Scientist: The target is a lipid/polyisoprenoid-binding YceI-like domain-containing protein from Flavobacteriales.

Target sequence: MTRYLLFFSFFFITNQILSQSIKWSLDIKNSFISYDGKHFLHNWSGKNEKIRGVIVENIKEENFEQIALAMFVKDFDSANGNRDSNMMELLEVIKFPKIEYYSNKISLDQDEISFLGNLNFHGISRDLDINSEIKKTNKKLTLSGEFSVSLVDHDVKLPTFMLRSIEKEVLIKYQLLFNRSDN

Starting nanobody, numbered sequentially along the chain: EVQLQASGGGFVQPGGSLRLSCAASGATSSNHRMGWFRQAPGKEREFVSAIRSGISDIHYYADSVKGRFTISRDNSKNTVYLQMNSLRAEDTATYYCAWRELLSTGKFYYYWGQGTQVTVSS

Folding the sequences together gives this model.
């Protein structure tokens, strides 16, 4: 009788430890992703402040298991309504309204974090590996950095003005704040 | 394998300057972080400074050395330099060059050079 109680208690402890994880939810009000577009005669930028996301951390292993980010093309604001309307037509927003990123291959070292993942943009999924700065406290996690995305890799037709196309590489800058959630 | 050759340590009076260098060879990659850690007797090894590759290089400094130390690297991106100015007694330590890749499928693995001694004393 006593031997079975001790065995049962040990089994309970190990199972609870292995199932624990922390969810970090993106703080929409304090997060953004911006893009810089370039043409021979003109540069512009747009910002998205309506990003949704989650990071999952394993308590036992003290590592990050996955990240998922989602946003809508329509939520990019360049402070120019005609430009934003042209961008939404270019990106075929009715057919492809969302931009999504996912990784489950995440490595942390001090003030840097590595994501080996996938970007789904304009209906095309491509590998996208990102090294990001990270600042983490008990309650907050901030990711920041920059990377480039090729529009032609995502089958985006480059607009032409004055016989010159826009540049195919778009510089992405971001600052993403996450709040701890134990759900 | 990456191999690191560090040099430039020495003895200097407080307020003086030294320049450390570290050259990387072997199976290096362009996407890396390279820099310096230090360890004083009886203390744990601590971060000093690093350069991380990116669209443009990013420079990191521990708070204790900001404004006094400057990290740089050559055009080949295989040699880093640590210019140490306004040296203090508490900067006395063995300085280790370190190198790692930026992307990993698991834990990051640092390659380490042999230490070079920096001694700051009156």

Colleague: Every structure and binding outcome here is a prediction from modelling, not a measurement.

Scientist: What does Y110V do in the binder's CDR3?

Colleague: It ranks lower than the start, which remains the template. Neither design settles into a reliable pose, so contacts cannot explain the difference.

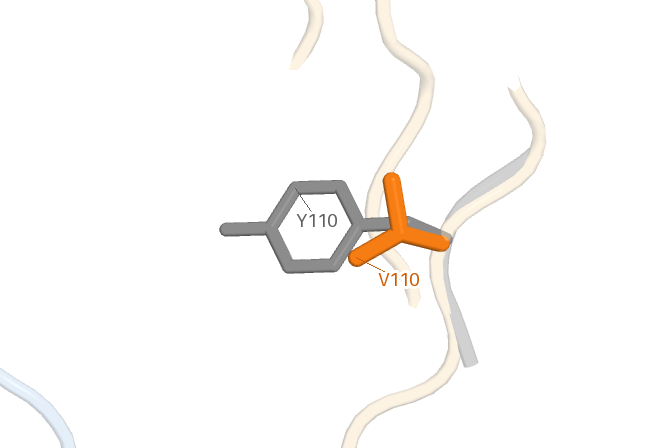
Y110V, with the old binder laid onto the new pose and no target residue near enough to draw; close-ups show old side chains in gray, new ones in orange and target residues in blue. The close-ups each come from a single predicted structure, whose polar contacts are dashed; the text counts only contacts that most of the models share.

Scientist: And S56R, in CDR2?

Colleague: That is predicted to be helpful and becomes the template. The previously uncertain pose is now defined, with Arg56 forming a salt bridge to the target's Glu146. Its length and positive charge plausibly supply an anchor that serine cannot.

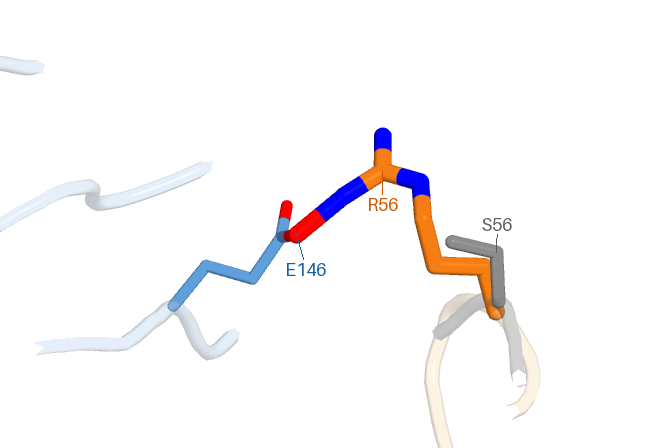
S56R with the target's Glu146.

Scientist: What about I55V next door?

Colleague: It is predicted to be harmless, ranking about level, and the template stays. Ile55 rests against the target's Glu146 and Phe147, the smaller valine against Glu146 and Leu171. Exchanging one nonpolar partner for another seems to matter little.

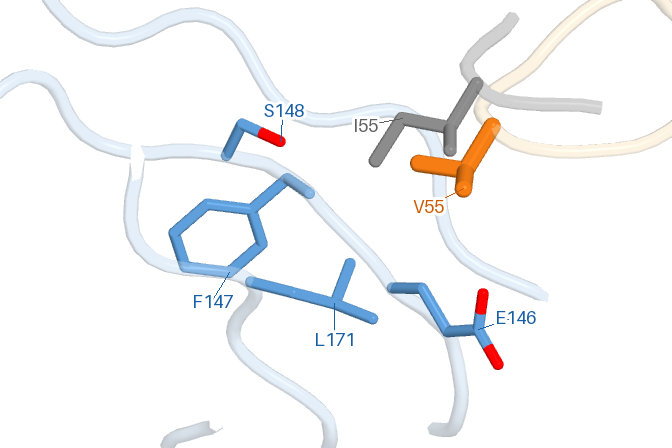
I55V with the target's Glu146, Phe147, Ser148 and Leu171.

Scientist: How does R100Y fare in CDR3?

Colleague: It ranks far lower. Arg100 forms salt bridges with the target's Asp109 and Glu112, whereas the mutant has no dependable pose. Neutral tyrosine presumably cannot satisfy that acidic pair.

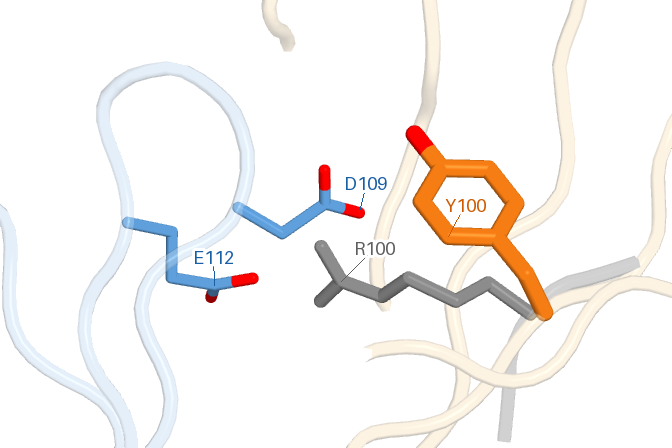
R100Y, laid onto the earlier pose, with the target's Asp109 and Glu112.

Scientist: And S104N, in the same loop?

Colleague: It is expected to hurt, and the pose becomes uncertain. Ser104 only grazes the target's Lys105 and Leu116, so its contacts offer no clear reason.

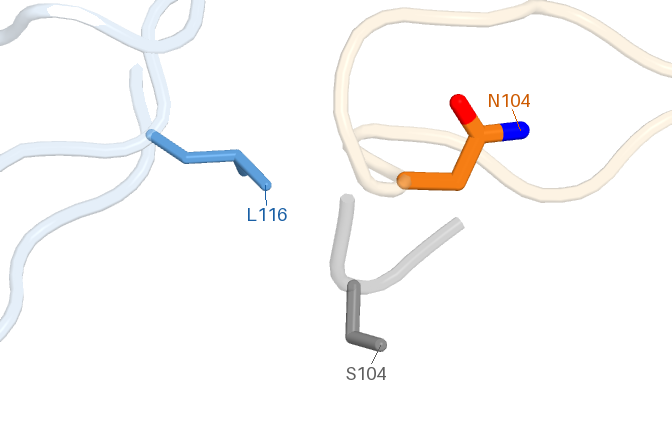
S104N, laid onto the earlier pose, with the target's Leu116.

Scientist: What happens with R52K in CDR2?

Colleague: The mutant ranks lower. Arg52 lies against the target's Glu112 and Asn131 and forms a salt bridge with the glutamate. Lysine keeps the charge but gives no settled pose, suggesting that arginine's reach or broad, flat tip matters too.

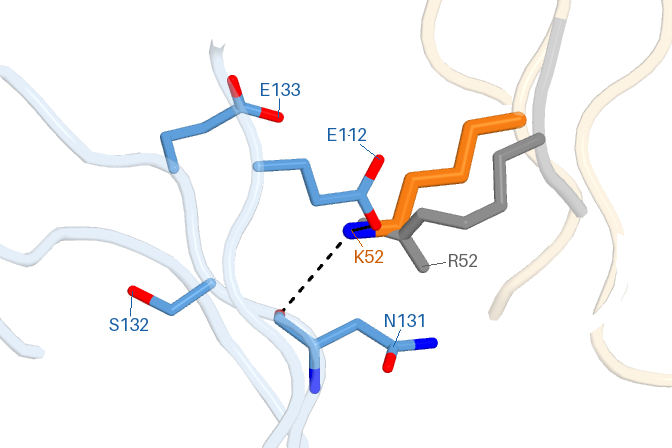
R52K with the target's Glu112, Asn131, Ser132 and Glu133.

Scientist: What about I55P and Y110P together?

Colleague: The pair is predicted to be very harmful, leaving no reliable pose. In the template, Ile55 contacts the target's Glu146 and Phe147, while Tyr110 leans on and hydrogen-bonds to its Asp109. Proline lacks that hydroxyl and restricts the backbone, but this mutant cannot apportion the blame.

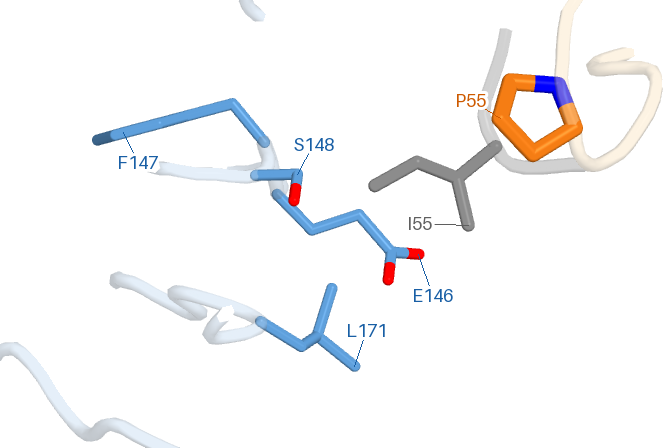
The I55P change, laid onto the earlier pose, with the target's Glu146, Phe147, Ser148 and Leu171.

Scientist: And T105D, in CDR3?

Colleague: It is expected to help, and joins S56R in the template. Like threonine, the aspartate only brushes the target's Lys105 and Leu116. Elsewhere, the binder's Arg33 and Arg100 gain hydrogen bonds to the target backbone at Gln110 and Asp109, respectively, and its Ile58 meets Glu133, though Arg33 loses a salt bridge to Glu112. Attraction to Lys105 may contribute, but no salt bridge forms there, so the benefit may be indirect.

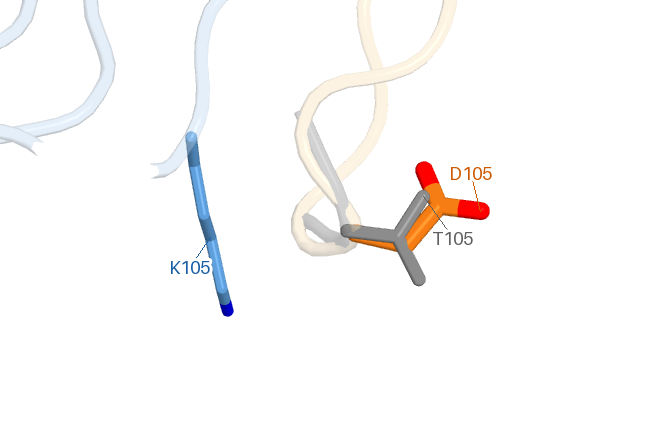
T105D with the target's Lys105.

Scientist: What does N31M do in CDR1?

Colleague: It ranks far lower. Asn31 hydrogen-bonds to the target's Asn131, and with methionine the pose is no longer dependable. The longer, nonpolar side chain is probably a poor substitute for the amide.

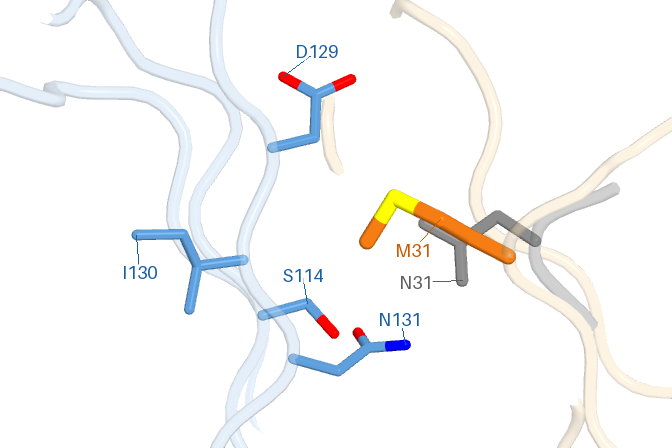
N31M with the target's Ser114, Asp129, Ile130 and Asn131.

Scientist: How about I55P in CDR2 with L102F in CDR3?

Colleague: This mutant ranks far higher, and both changes enter the template. Pro55 sits against the target's Leu171 instead of Glu146 and Phe147. Phe102 keeps leucine's contacts with the target's Ser114 and Leu116 and adds Phe115. The binder's Arg33 also packs against Glu112 again forming their salt bridge, and its Arg52 gains a hydrogen bond to Asn131.

The ring may cover the strand better, but neither change is isolated. Since Pro55 is acceptable here, Y110P becomes the likelier culprit in the earlier pair.

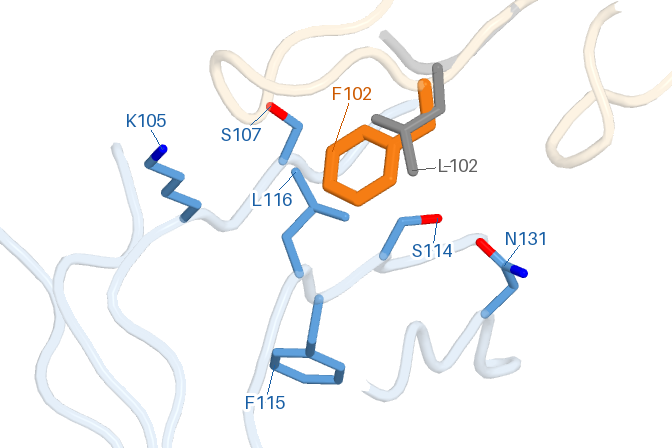
The L102F change with the target's Lys105, Ser107, Ser114, Phe115, Leu116 and Asn131.

Scientist: What if that position then takes F102R?

Colleague: That is expected to hurt badly. The ring's packing on the target's Ser114, Phe115 and Leu116 gives way to an uncertain pose. A flexible, charged side chain probably suits this uncharged patch poorly.

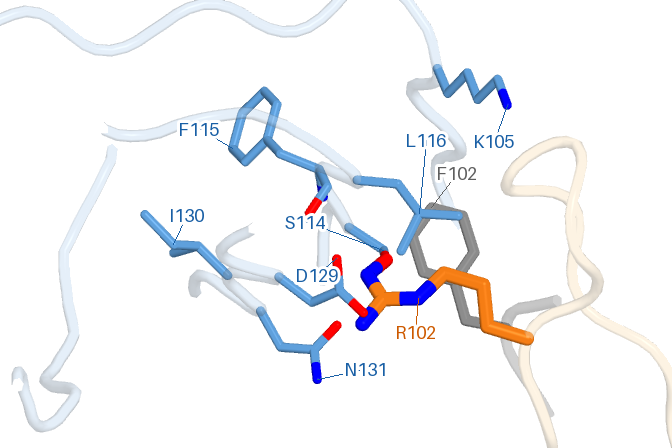
F102R with the target's Lys105, Ser114, Phe115, Leu116, Asp129, Ile130 and Asn131.

Scientist: And F102R combined with T28I in CDR1?

Colleague: It also ranks far below the template, again without a settled pose. Thr28 has no consistent target contact, and F102R alone is enough for a large drop, so we learn little about isoleucine.

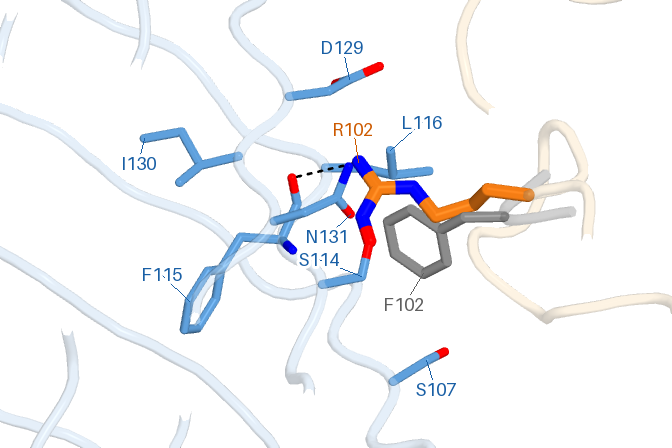
The F102R change with the target's Ser107, Ser114, Phe115, Leu116, Asp129, Ile130 and Asn131.

Scientist: What about L103D with S104D, in CDR3?

Colleague: Together they are predicted to be very harmful, and the pose becomes unreliable. Leu103 lightly touches the target's Leu116, and Ser104 makes a backbone hydrogen bond to its Lys105. Three consecutive aspartates, including the binder's Asp105, might distort the loop, though the contacts do not establish that.

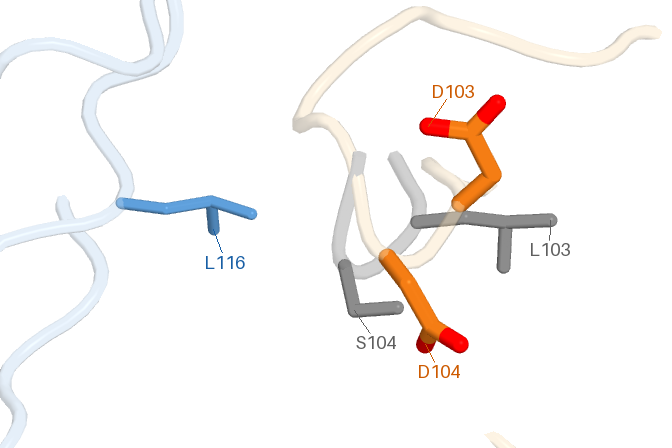
L103D and S104D with the target's Leu116.

Scientist: How does F108H do, further along CDR3?

Colleague: It ranks much lower. Phe108 spreads over the target's Ser107, Leu108, Asp109 and Ser114, whereas histidine only hydrogen-bonds to Ser107. The binder's Gly106 also loses its backbone hydrogen bond to that serine. Broad packing seems worth more here than the new polar contact.

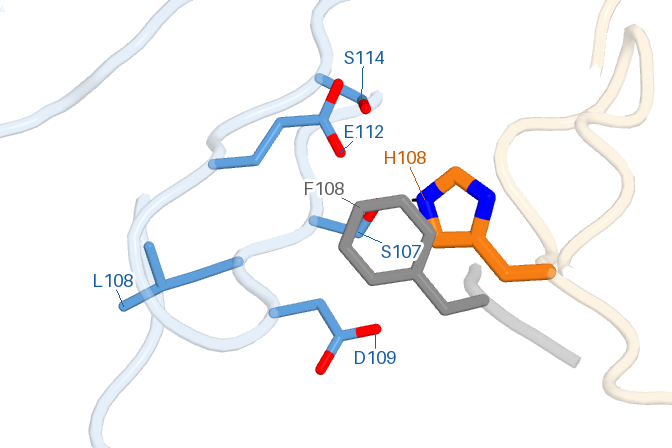
F108H with the target's Ser107, Leu108, Asp109, Glu112 and Ser114.

Scientist: And S104D by itself?

Colleague: It is predicted to be harmless, with essentially no change in rank, so the template keeps serine. Aspartate preserves the backbone hydrogen bond to the target's Lys105. That points to L103D, alone or in combination, in the double mutant's drop. Why asparagine ranks lower here on an earlier template remains unexplained.

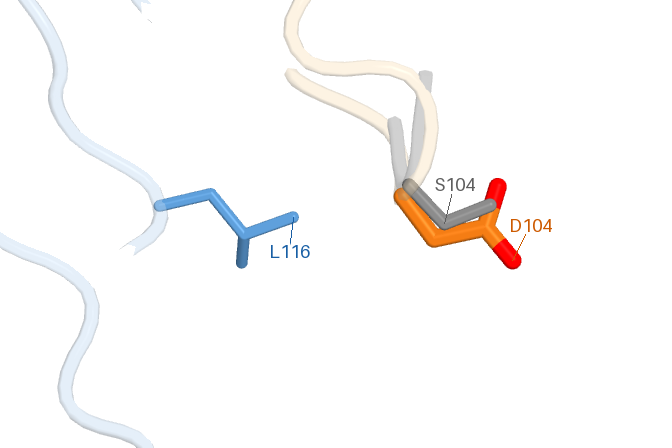
S104D with the target's Leu116.

Scientist: What does I58Y do in CDR2?

Colleague: It is expected to hurt considerably. Isoleucine's packing on the target's Glu133 is replaced by a hydrogen bond to Glu146, and the binder's Pro55 gains contact with Glu146 and Phe147. However, its Arg33 loses the hydrogen bond to Gln110 and packing on Glu112, and its Arg52 loses the bond to Asn131. The bulky ring may shift the binder away from those partners.

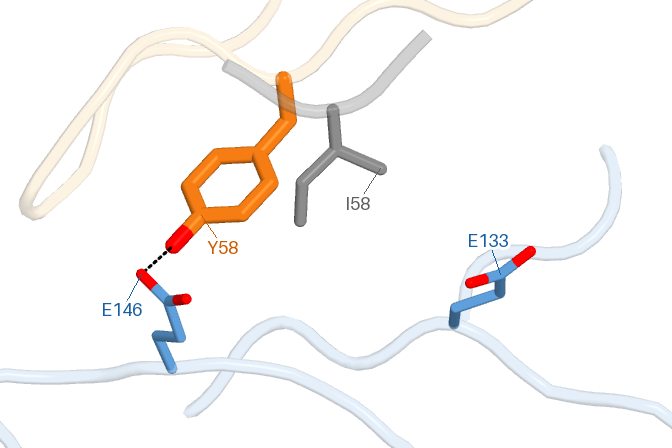
I58Y with the target's Glu133 and Glu146.

Scientist: And F102V with Y110N, both in CDR3?

Colleague: The combination ranks far lower. Val102 only skims the target's Ser114 and Asn131, while Asn110 keeps the hydrogen bond to Asp109 without tyrosine's packing. The interface rearranges: the binder's Arg33 gains a salt bridge to Asp111 and its Phe108 reaches Glu112 and Ile113, but its Arg33 and Phe47 lose contacts with Gln110, and its Arg52 loses packing on Glu112. Losing either ring could be responsible.

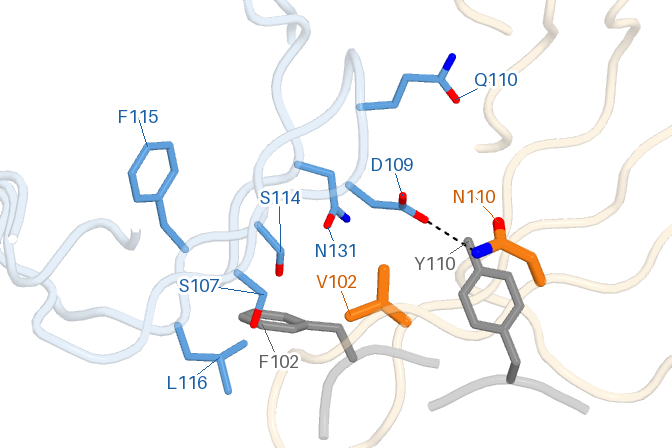
F102V and Y110N with the target's Ser107, Asp109, Gln110, Ser114, Phe115, Leu116 and Asn131.

Scientist: Which design comes out best overall?

Colleague: The template carrying I55P, S56R, L102F and T105D. It ranks far higher than the start and has a confidently predicted interface.

Final sequence: EVQLQASGGGFVQPGGSLRLSCAASGATSSNHRMGWFRQAPGKEREFVSAIRSGPRDIHYYADSVKGRFTISRDNSKNTVYLQMNSLRAEDTATYYCAWREFLSDGKFYYYWGQGTQVTVSS

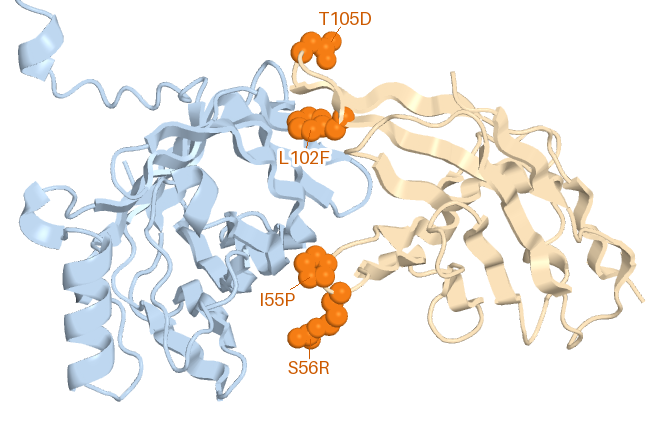
The final complex, with the target in pale blue, the binder in pale orange and side chains that differ from the start as orange spheres.

Scientist: So what does this target want from a binder?

Colleague: The predictions favor arginines facing its acidic strands: binder Arg100 at Asp109 and Glu112, Arg33 and Arg52 at Glu112, and Arg56 at Glu146, despite the target's nearby Lys173. They also favor the binder's aromatic Phe102 over Ser114 to Leu116, Phe108 over Ser107 to Asp109, and Tyr110 against Asp109.

Around that core, the binder's Asn31 offers an amide to Asn131, compact Ile58 meets Glu133, and the backbone at 104 and 106 bonds to Lys105 and Ser107. Its framework adds Phe37 and Phe47 against Gln110 and Tyr60 against Asp111, Glu112 and Glu133. Binder position 55 accepts several compact nonpolar residues, and aspartate is preferred to threonine at 105.

In the binder, the predictions argue against giving up arginine at 52 or 100, charge at 102, histidine at 108, methionine at 31 and tyrosine at 58. Aspartate at 103 and proline at 110 are suspect too, though each appears only alongside another change.